Antibody swaps against an Acidobacteriaceae VOC domain-containing protein

The target was a VOC domain-containing protein from Acidobacteriaceae: MSYRFTAMLHIPGDVREAVSFYERAFGATTGWSTPPAEDMVAQLLVHGAEFWVHPEGEAIGNPSPAQLGGTAVRLMLIVDDPDAVFDQAVASGAVVRSPMQDRDYGWRDGSVQDPFGHRWEIGKPL

The starting antibody Fv, numbered sequentially along each chain, was: VH: EVQLVESGGGLVKPGGSLKLSCAASGFTKKFYLMSWVRQTPEKRLEWVAMIIPVNGNTYYPDSVKGRFTISRDNAKNTLYLQMSSLRSEDTAMYYCAREDPKEGIDYWGQGTLVTVSA VL: DIQMTQSPASQSASLGESVTITCLASQTVFKYLAWYQQKPGKSPQLLIYAAKNLADGVPSRFSGSGSGTKFSFKISSLQAEDFVSYYCQQYFSLTYTFGGGTKLEIK

This is the structural model for those sequences.
């Protein structure tokens, strides 16, 4: 077994709604999960890459971006067609934070904030 | 003006195949989910296929899984439904549908009739 | 699959009356519930999305409410063109399902 790195996103409100959003926005599918419920935990897969969703919980130190008023982490989603993914995320309910464009550091990228407060940079190297 | 125009319906015997087409035009947004929805003679509406544009993933209800295949030709802006192993229960008006992820189905075509009869 | 139970299957009413149609979902669909109108010989048309929002051009006599598993659709002050069929649909799950429909008939 090789080491892998992934993220666990804390979700305000009902985690089932977040799973549905990521399915539409990124074409995510569910891998391992607890039974569907407001407080479910799920592994989400996007072309073999993964991240996890978990309910927020102030009392146990699992704050969401809504609880914190922001986030210290921005997730990078590196894909073959970042324009298509960006546009589908926005159509699904994400808010544009930085428009998709070619950058002087050699990437084409843009960024969105999802309805649960998490920040996503979507791009590819040029 | 958004237009969805279905074609390819007709009379077919049980066990037969048909391929439906939907020509789409007038879209002002960059992308939408696309679906096929059918209406039975009893006037029940049934969703039968959906394709997610960003990764091409397809979804089907159990009633048609393995028999129906949705696909899209982006260059021609055309949606297809390949139907095989047709049954009398597949007799319906087949609608092409454009779907906004937030608002559901916001445009329907006029439909193409498929009749499966011995 | 999420089953949608729509009631009543048919309803008679007079011009100027109000009617209410109900949809029950077998599990939560949150607010992701649409209502469609279908005139005879025509395809369905979107009236309401996200349980309560009127689609563009839809008259204010149409309204929707509810969330979770129970949803209502109301037509106030019925007009002649309203005596057609109505369907609810959940779009929370990617396996979309429709209610069985309600045919509204003039008394």
């Amino acid at each position: 077994m090789s080491y892998r790195f992934t993220a666990m996103l804390h979700i305000p409100g009902d985690v089932r709604e977040a799973v549905s959003f990521y399915e539409r926005a990124f074409g995510a599918t569910t891998g391992w999960s607890t039974p569907p419920a407001e407080d479910m935990v799920a592994q989400l897969l996007v072309h073999g890459a993964e991240f996890w969703v978990h309910p927020e919980g102030e009392a146990i130190g699992n704050p969401s971006p809504a609880q914190l008023g922001g986030t210290a982490v921005r997730l990078m989603l590196i894909v073959d067609d970042p324009d298509a993914v960006f546009d589908q995320a926005v159509a699904s309910g994400a808010v544009v934070r930085s428009p998709m464009q070619d950058r002087d550091y050699g990437w084409r990228d843009g960024s969105v904030q999802d309805p649960f407060g998490h920040r996503w940079e979507i791009g590819k190297p040029l | 003006e958004v237009q969805l125009v279905e074609s390819g319906g007709g009379l077919v015997k049980p066990g037969g195949s048909l391929k439906l087409s939907c020509a789409a035009s007038g879209f002002t947004k960059k992308f939408y989910l696309m679906s096929w929805v059918r209406q039975t003679p009893e006037k029940r509406l049934e969703w039968v296929a959906m394709i997610i544009p960003v990764n091409g993933n397809t979804y089907y209800p159990d009633s048609v899984k393995g028999r129906f295949t949705i696909s899209r030709d982006n260059a021609k802006n055309t949606l297809y439904l390949q139907m095989s192993s047709l049954r009398s229960e597949d007799t319906a008006m087949y609608y092409c549908a454009r779907e906004d992820p937030k608002e559901g189905i916001d445009y329907w075509g006029q439909g193409t009739l498929v009749t499966v009869s011995a | 699959d999420i089953q949608m139970t729509q009631s009543p299957a048919s309803q008679s009413a007079s011009l100027g009356e109000s009617v209410t149609i109900t949809c029950l979902a077998s599990q939560t669909v949150f607010k992701y519930l649409a209502w469609y109108q279908q005139k005879p010989g025509k395809s369905p048309q979107l009236l309401i999305y996200a349980a309560k929002n009127l689609a563009d051009g839809v008259p204010s006599r149409f309204s929707g409410s509810g969330s979770g598993t129970k949803f209502s659709f109301k037509i106030s002050s019925l007009q002649a063109e309203d005596f057609v069929s109505y369907y609810c649909q959940q779009y929370f799950s990617l396996t979309y399902t429709f209610g069985g429909g309600t045919k509204l008939e003039i008394k």

All structures and binding effects described here were predicted by computation, and none was measured in the laboratory.

The first candidate, VL Y32E in CDR-L1, was a large predicted loss. The tyrosine had lain against target E17 and hydrogen-bonded to it, whereas the glutamate variant could not be placed on the target with confidence. The swap probably traded a ring and a hydrogen-bond donor for repulsion between two carboxylates. The starting design remained the template.

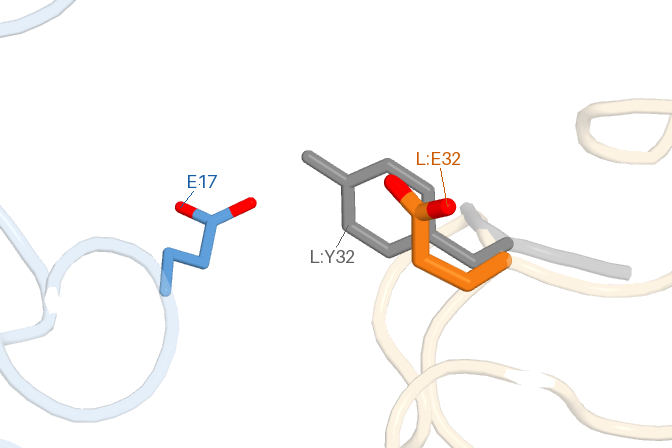
VL Y32E beside target E17, with the old side chain gray, the new one orange and the target's residues blue. These views use one predicted model apiece and draw its polar contacts as dashes; the description keeps to bonds found in a majority of the models.

VH K102R, in CDR-H3, was predicted to be harmless but brought no real gain. Arginine rested on target S92 just as lysine had. Both side chains are long, flexible and positive, which may explain why they were interchangeable at this helix end. The template kept its lysine.

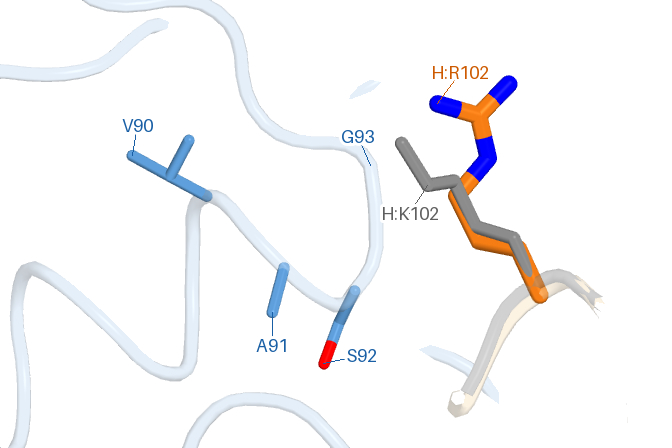
VH K102R with target V90, A91, S92 and G93.

With VH V54S, in CDR-H2, the modelled interaction got weaker. Valine had sat against target V85 and Q88, with its backbone hydrogen-bonded to Q88, and the serine variant had no reliable docking position. Serine could have offered the same backbone bond, so the likelier problem was a small, polar side chain facing a partly greasy helix surface. Valine stayed.

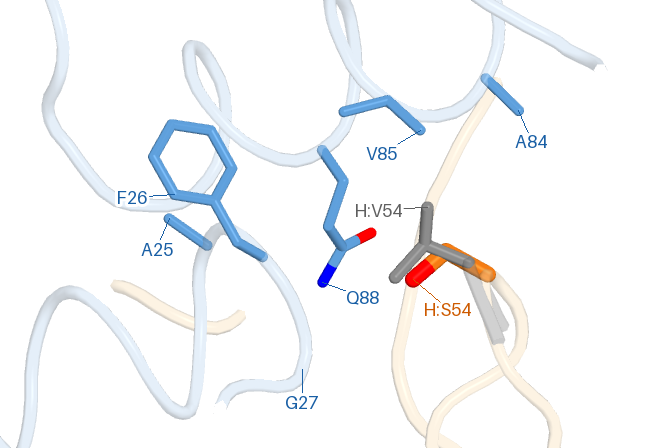
VH V54S with target A25, F26, G27, A84, V85 and Q88.

The next candidate paired VL L94G with VL Y96P in CDR-L3 and was predicted to destabilize the complex severely. VL L94 had covered target E23 and R24, while VL Y96 only grazed R24. The variant's placement was uncertain. Glycine removed a packing side chain and proline restricts the backbone, so either could have upset the loop. Neither swap was kept.

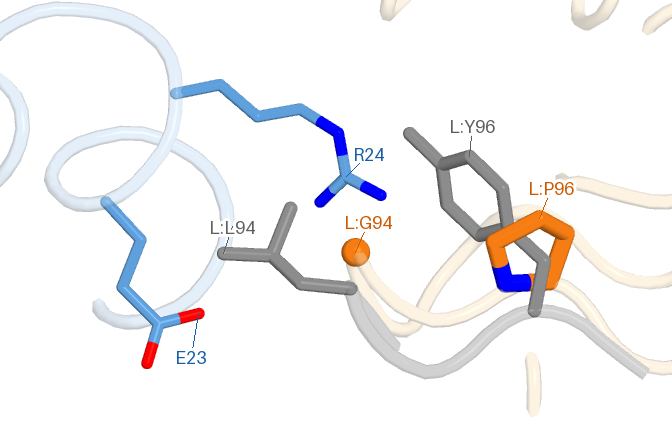
VL L94G and Y96P, laid onto the earlier design's pose, with target E23 and R24.

VH F31D in CDR-H1, together with VH I52S in CDR-H2, was inferior by the score. The phenylalanine had leaned on target D87, and the isoleucine had just brushed target E23 and Q88. Again no dependable pose emerged. An aspartate next to target D87 would be expected to repel it, but the serine also removed hydrophobic bulk, and the two effects could not be separated. The template was unchanged.

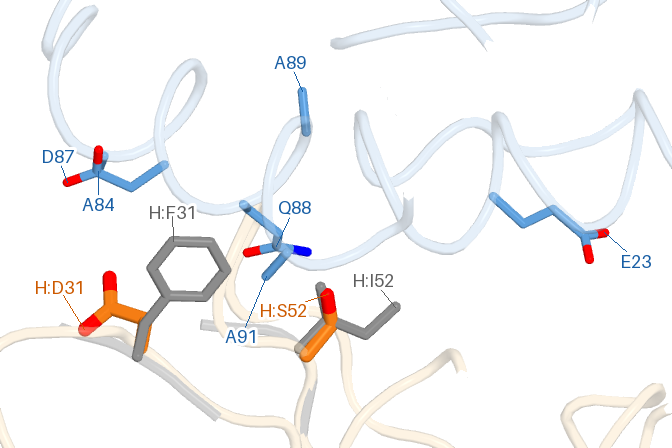
VH F31D and I52S, laid onto the earlier design's pose, with target E23, A84, D87, Q88, A89 and A91.

VH I52M on its own gave a large predicted gain. Where isoleucine had hardly reached the target, methionine settled against target R24. Its longer, unbranched side chain presumably spanned a gap that isoleucine could not, and an arginine offers plenty of surface to pack against. This candidate became the template.

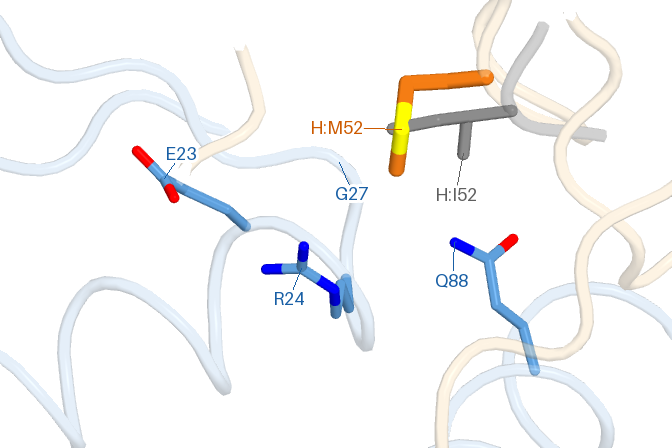
VH I52M with target E23, R24, G27 and Q88.

The modelled interaction became much weaker with VH K102S. In the new template, the lysine lay across target A91 and S92. Serine gave up that packing and hydrogen-bonded to the backbone of A91 instead, apparently a poor exchange. Since arginine had been tolerated, the position seemed to need length, positive charge or both. Lysine was retained.

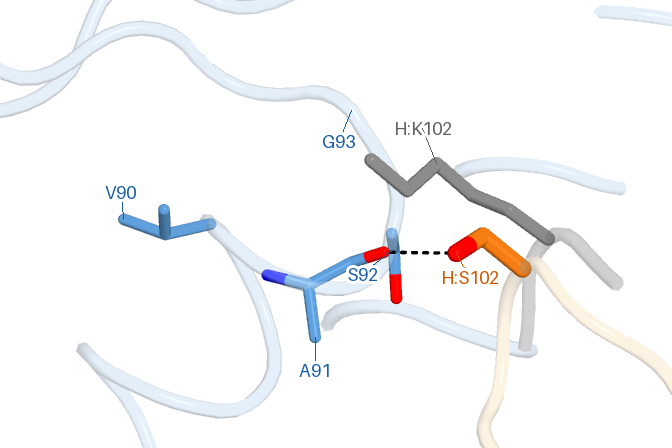
VH K102S with target V90, A91, S92 and G93.

VH N55Y, in CDR-H2, was predicted to stabilize the complex. Asparagine had been making a hydrogen bond to the backbone of target G27. Tyrosine bonded to the backbone of target A25 instead and spread over target A25, F26, G27, V85 and Q88. The ring appeared to fill the space between the end of one helix and the side of another while still supplying a polar anchor. It joined VH M52 in the template.

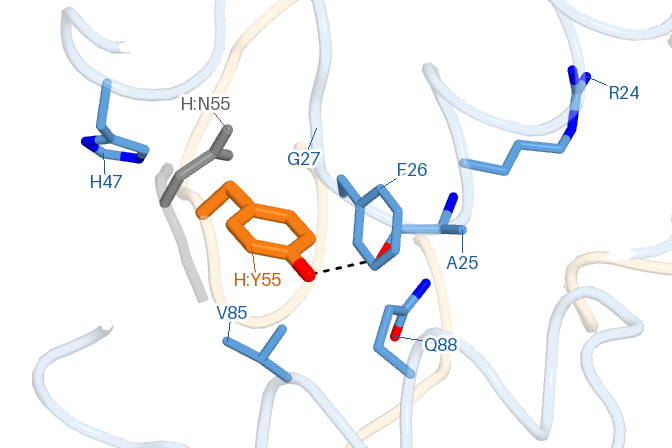
VH N55Y with target R24, A25, F26, G27, H47, V85 and Q88.

Combining VH Y55G with VH E103M in CDR-H3 was predicted to be very harmful. The tyrosine's packing and its bond to target A25 vanished, leaving a hydrogen bond from the glycine backbone to target H47. VH position 103 made no consistent contact as either glutamate or methionine. Elsewhere, VH P101 picked up target R24 and VL F92 slipped off target E17. The missing ring was the obvious suspect, though this pair could not establish that, and the template stood.

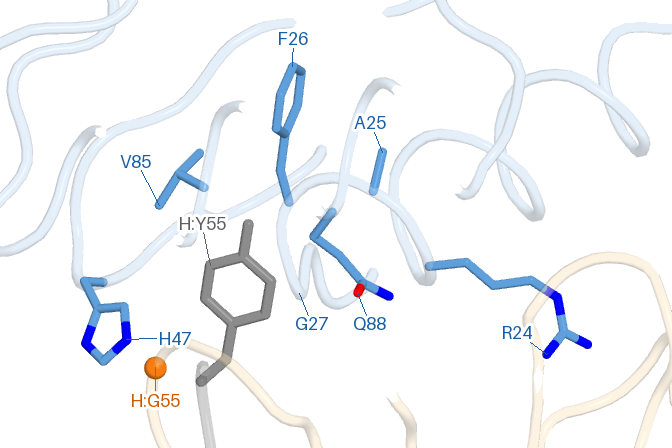
VH Y55G with target R24, A25, F26, G27, H47, V85 and Q88.

The neighbouring CDR-H2 swaps VH P53L and VH V54L were together superior by the score. By then the template's valine packed only against target A84, and leucine extended that to V85 and Q88. At VH position 53, proline had skimmed target Q88, and leucine made no lasting contact. VH F31 gained packing against target D87, while VH M52 lost its contact with target R24. A larger hydrophobe at VH 54 fitted the earlier serine result, but removing the proline may also have let the loop resettle. Both leucines entered the template.

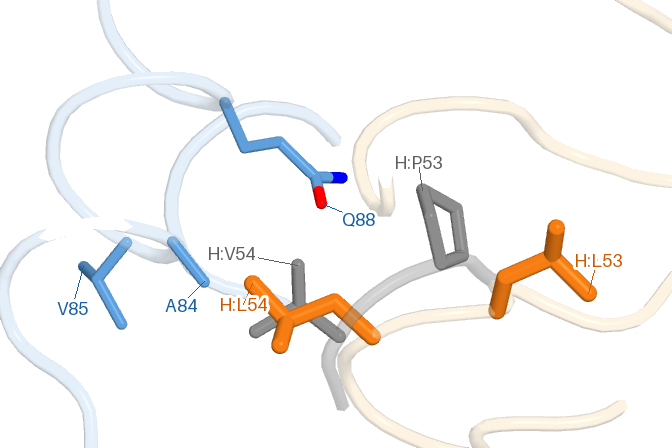
VH V54L and P53L with target A84, V85 and Q88.

VH Y55H with VL Y91W in CDR-L3 came out as a predicted loss. Histidine hydrogen-bonded to target H47 and the backbone of target F26, but packed only on F26 and G27, giving up the tyrosine's reach to A25, V85 and Q88. The VL tryptophan preserved the backbone bond to target R24. CDR-H1 also rearranged: VH K30 moved its salt bridge from target D81 to D87, VH Y32 bonded to D87, and VH F31 left D87 and Q88. The new polar contacts may not have repaid the lost packing, although the tryptophan could have contributed too. Both tyrosines stayed.

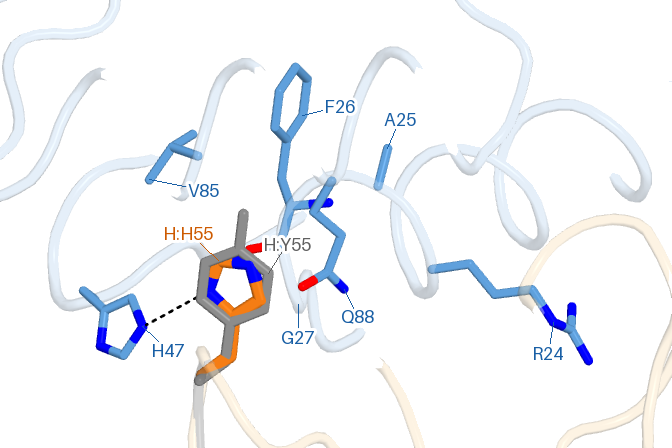
VH Y55H with target R24, A25, F26, G27, H47, V85 and Q88.

As a single swap, VH Y55G was predicted to destabilize the complex greatly. Glycine held no steady contact in the site where tyrosine had touched both helices and target H47, and VH F31 also lost target A91. Removing this side chain was therefore enough for a large predicted loss without VH E103M, probably because it left the site empty. The template kept the tyrosine.

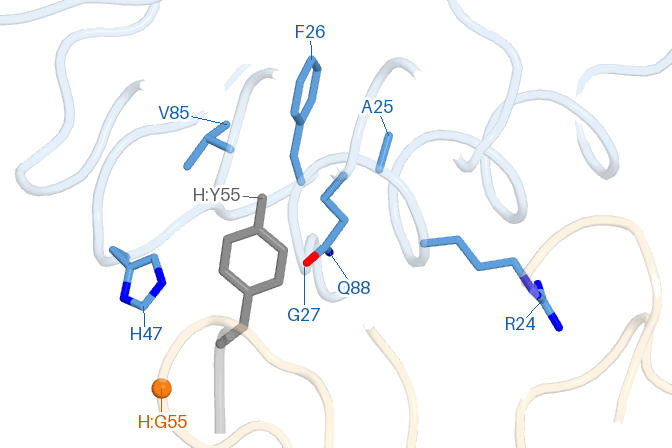
VH Y55G with target R24, A25, F26, G27, H47, V85 and Q88.

The candidate carrying VH N57G in CDR-H2 and VL L94M was predicted to be harmful. Glycine lost the asparagine's hydrogen bond to the backbone of target G27, and the VL methionine kept target R24 but dropped E23. VH M52 gained contact with target R24 and G27, evidently without making up the difference. Either swap could have been responsible, and neither was adopted.

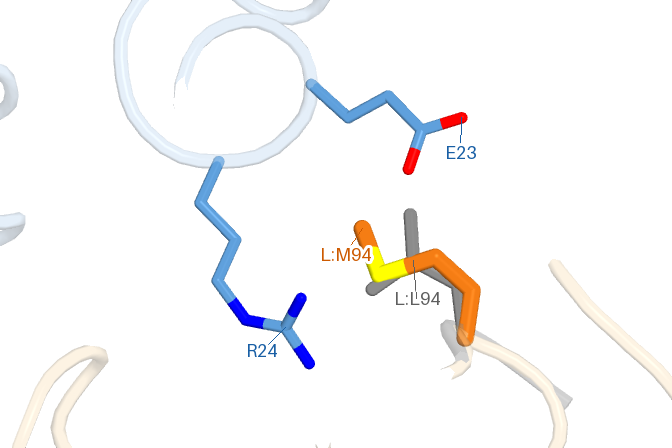
VL L94M with target E23 and R24.

VL F30R, in CDR-L1, weakened the modelled interaction. Phenylalanine had lain across target D14, R16 and E17, whereas arginine touched only E17, forming a salt bridge with it. VL F92 lost its packing on target S20, and VH K30 gained some on target A84. An exposed salt bridge was probably worth less than the ring's broad coverage, and target R16 may have repelled the new charge. The swap was discarded.

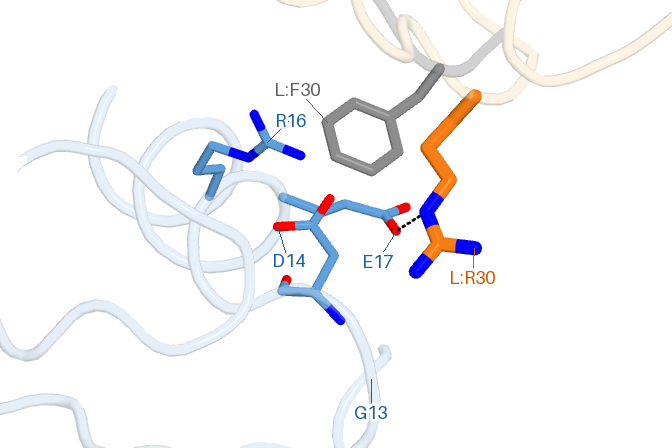
VL F30R with target G13, D14, R16 and E17.

The best design overall carried VH I52M, P53L, V54L and N55Y, all in CDR-H2, with VL unchanged. It was far superior to the start by the score, and its interface was modelled with confidence.

Its sequence was: VH: EVQLVESGGGLVKPGGSLKLSCAASGFTKKFYLMSWVRQTPEKRLEWVAMIMLLYGNTYYPDSVKGRFTISRDNAKNTLYLQMSSLRSEDTAMYYCAREDPKEGIDYWGQGTLVTVSA VL: DIQMTQSPASQSASLGESVTITCLASQTVFKYLAWYQQKPGKSPQLLIYAAKNLADGVPSRFSGSGSGTKFSFKISSLQAEDFVSYYCQQYFSLTYTFGGGTKLEIK

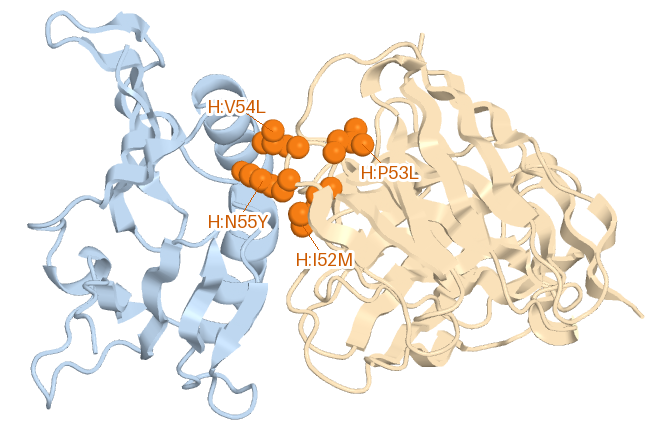
The whole final complex, with the target pale blue, the binder pale orange and the side chains that differ from the start as orange spheres.

On the VH side, the predictions favored broad packing with a few polar anchors. VH 55 did best as a tyrosine, bonded to the backbone of target A25 and reaching across to V85 and Q88. VH 54 suited a hydrophobe, with leucine, introduced alongside VH L53, covering target A84, V85 and Q88. Methionine was preferred to isoleucine at VH 52, although its contact with target R24 did not persist. VH 102 called for a long basic side chain at target S92. VH K30 paired with target D81, VH F31 and P101 lay along the same helix, and VH N57 bonded to target G27, though none of these was changed alone.

On the VL side, the predictions favored aromatic rings at VL 30 and 32 over the charged patch of target D14, R16 and E17. VL Y91 and F92 held target R24 through their backbones, with F92 also covering R16, E17 and S20, and VL L94 lay over target E23 and R24. The changes to avoid, by these predictions, were acids facing target E17 or possibly D87, glycine or serine in place of a packing side chain, and giving up broad contact for one hydrogen bond or salt bridge.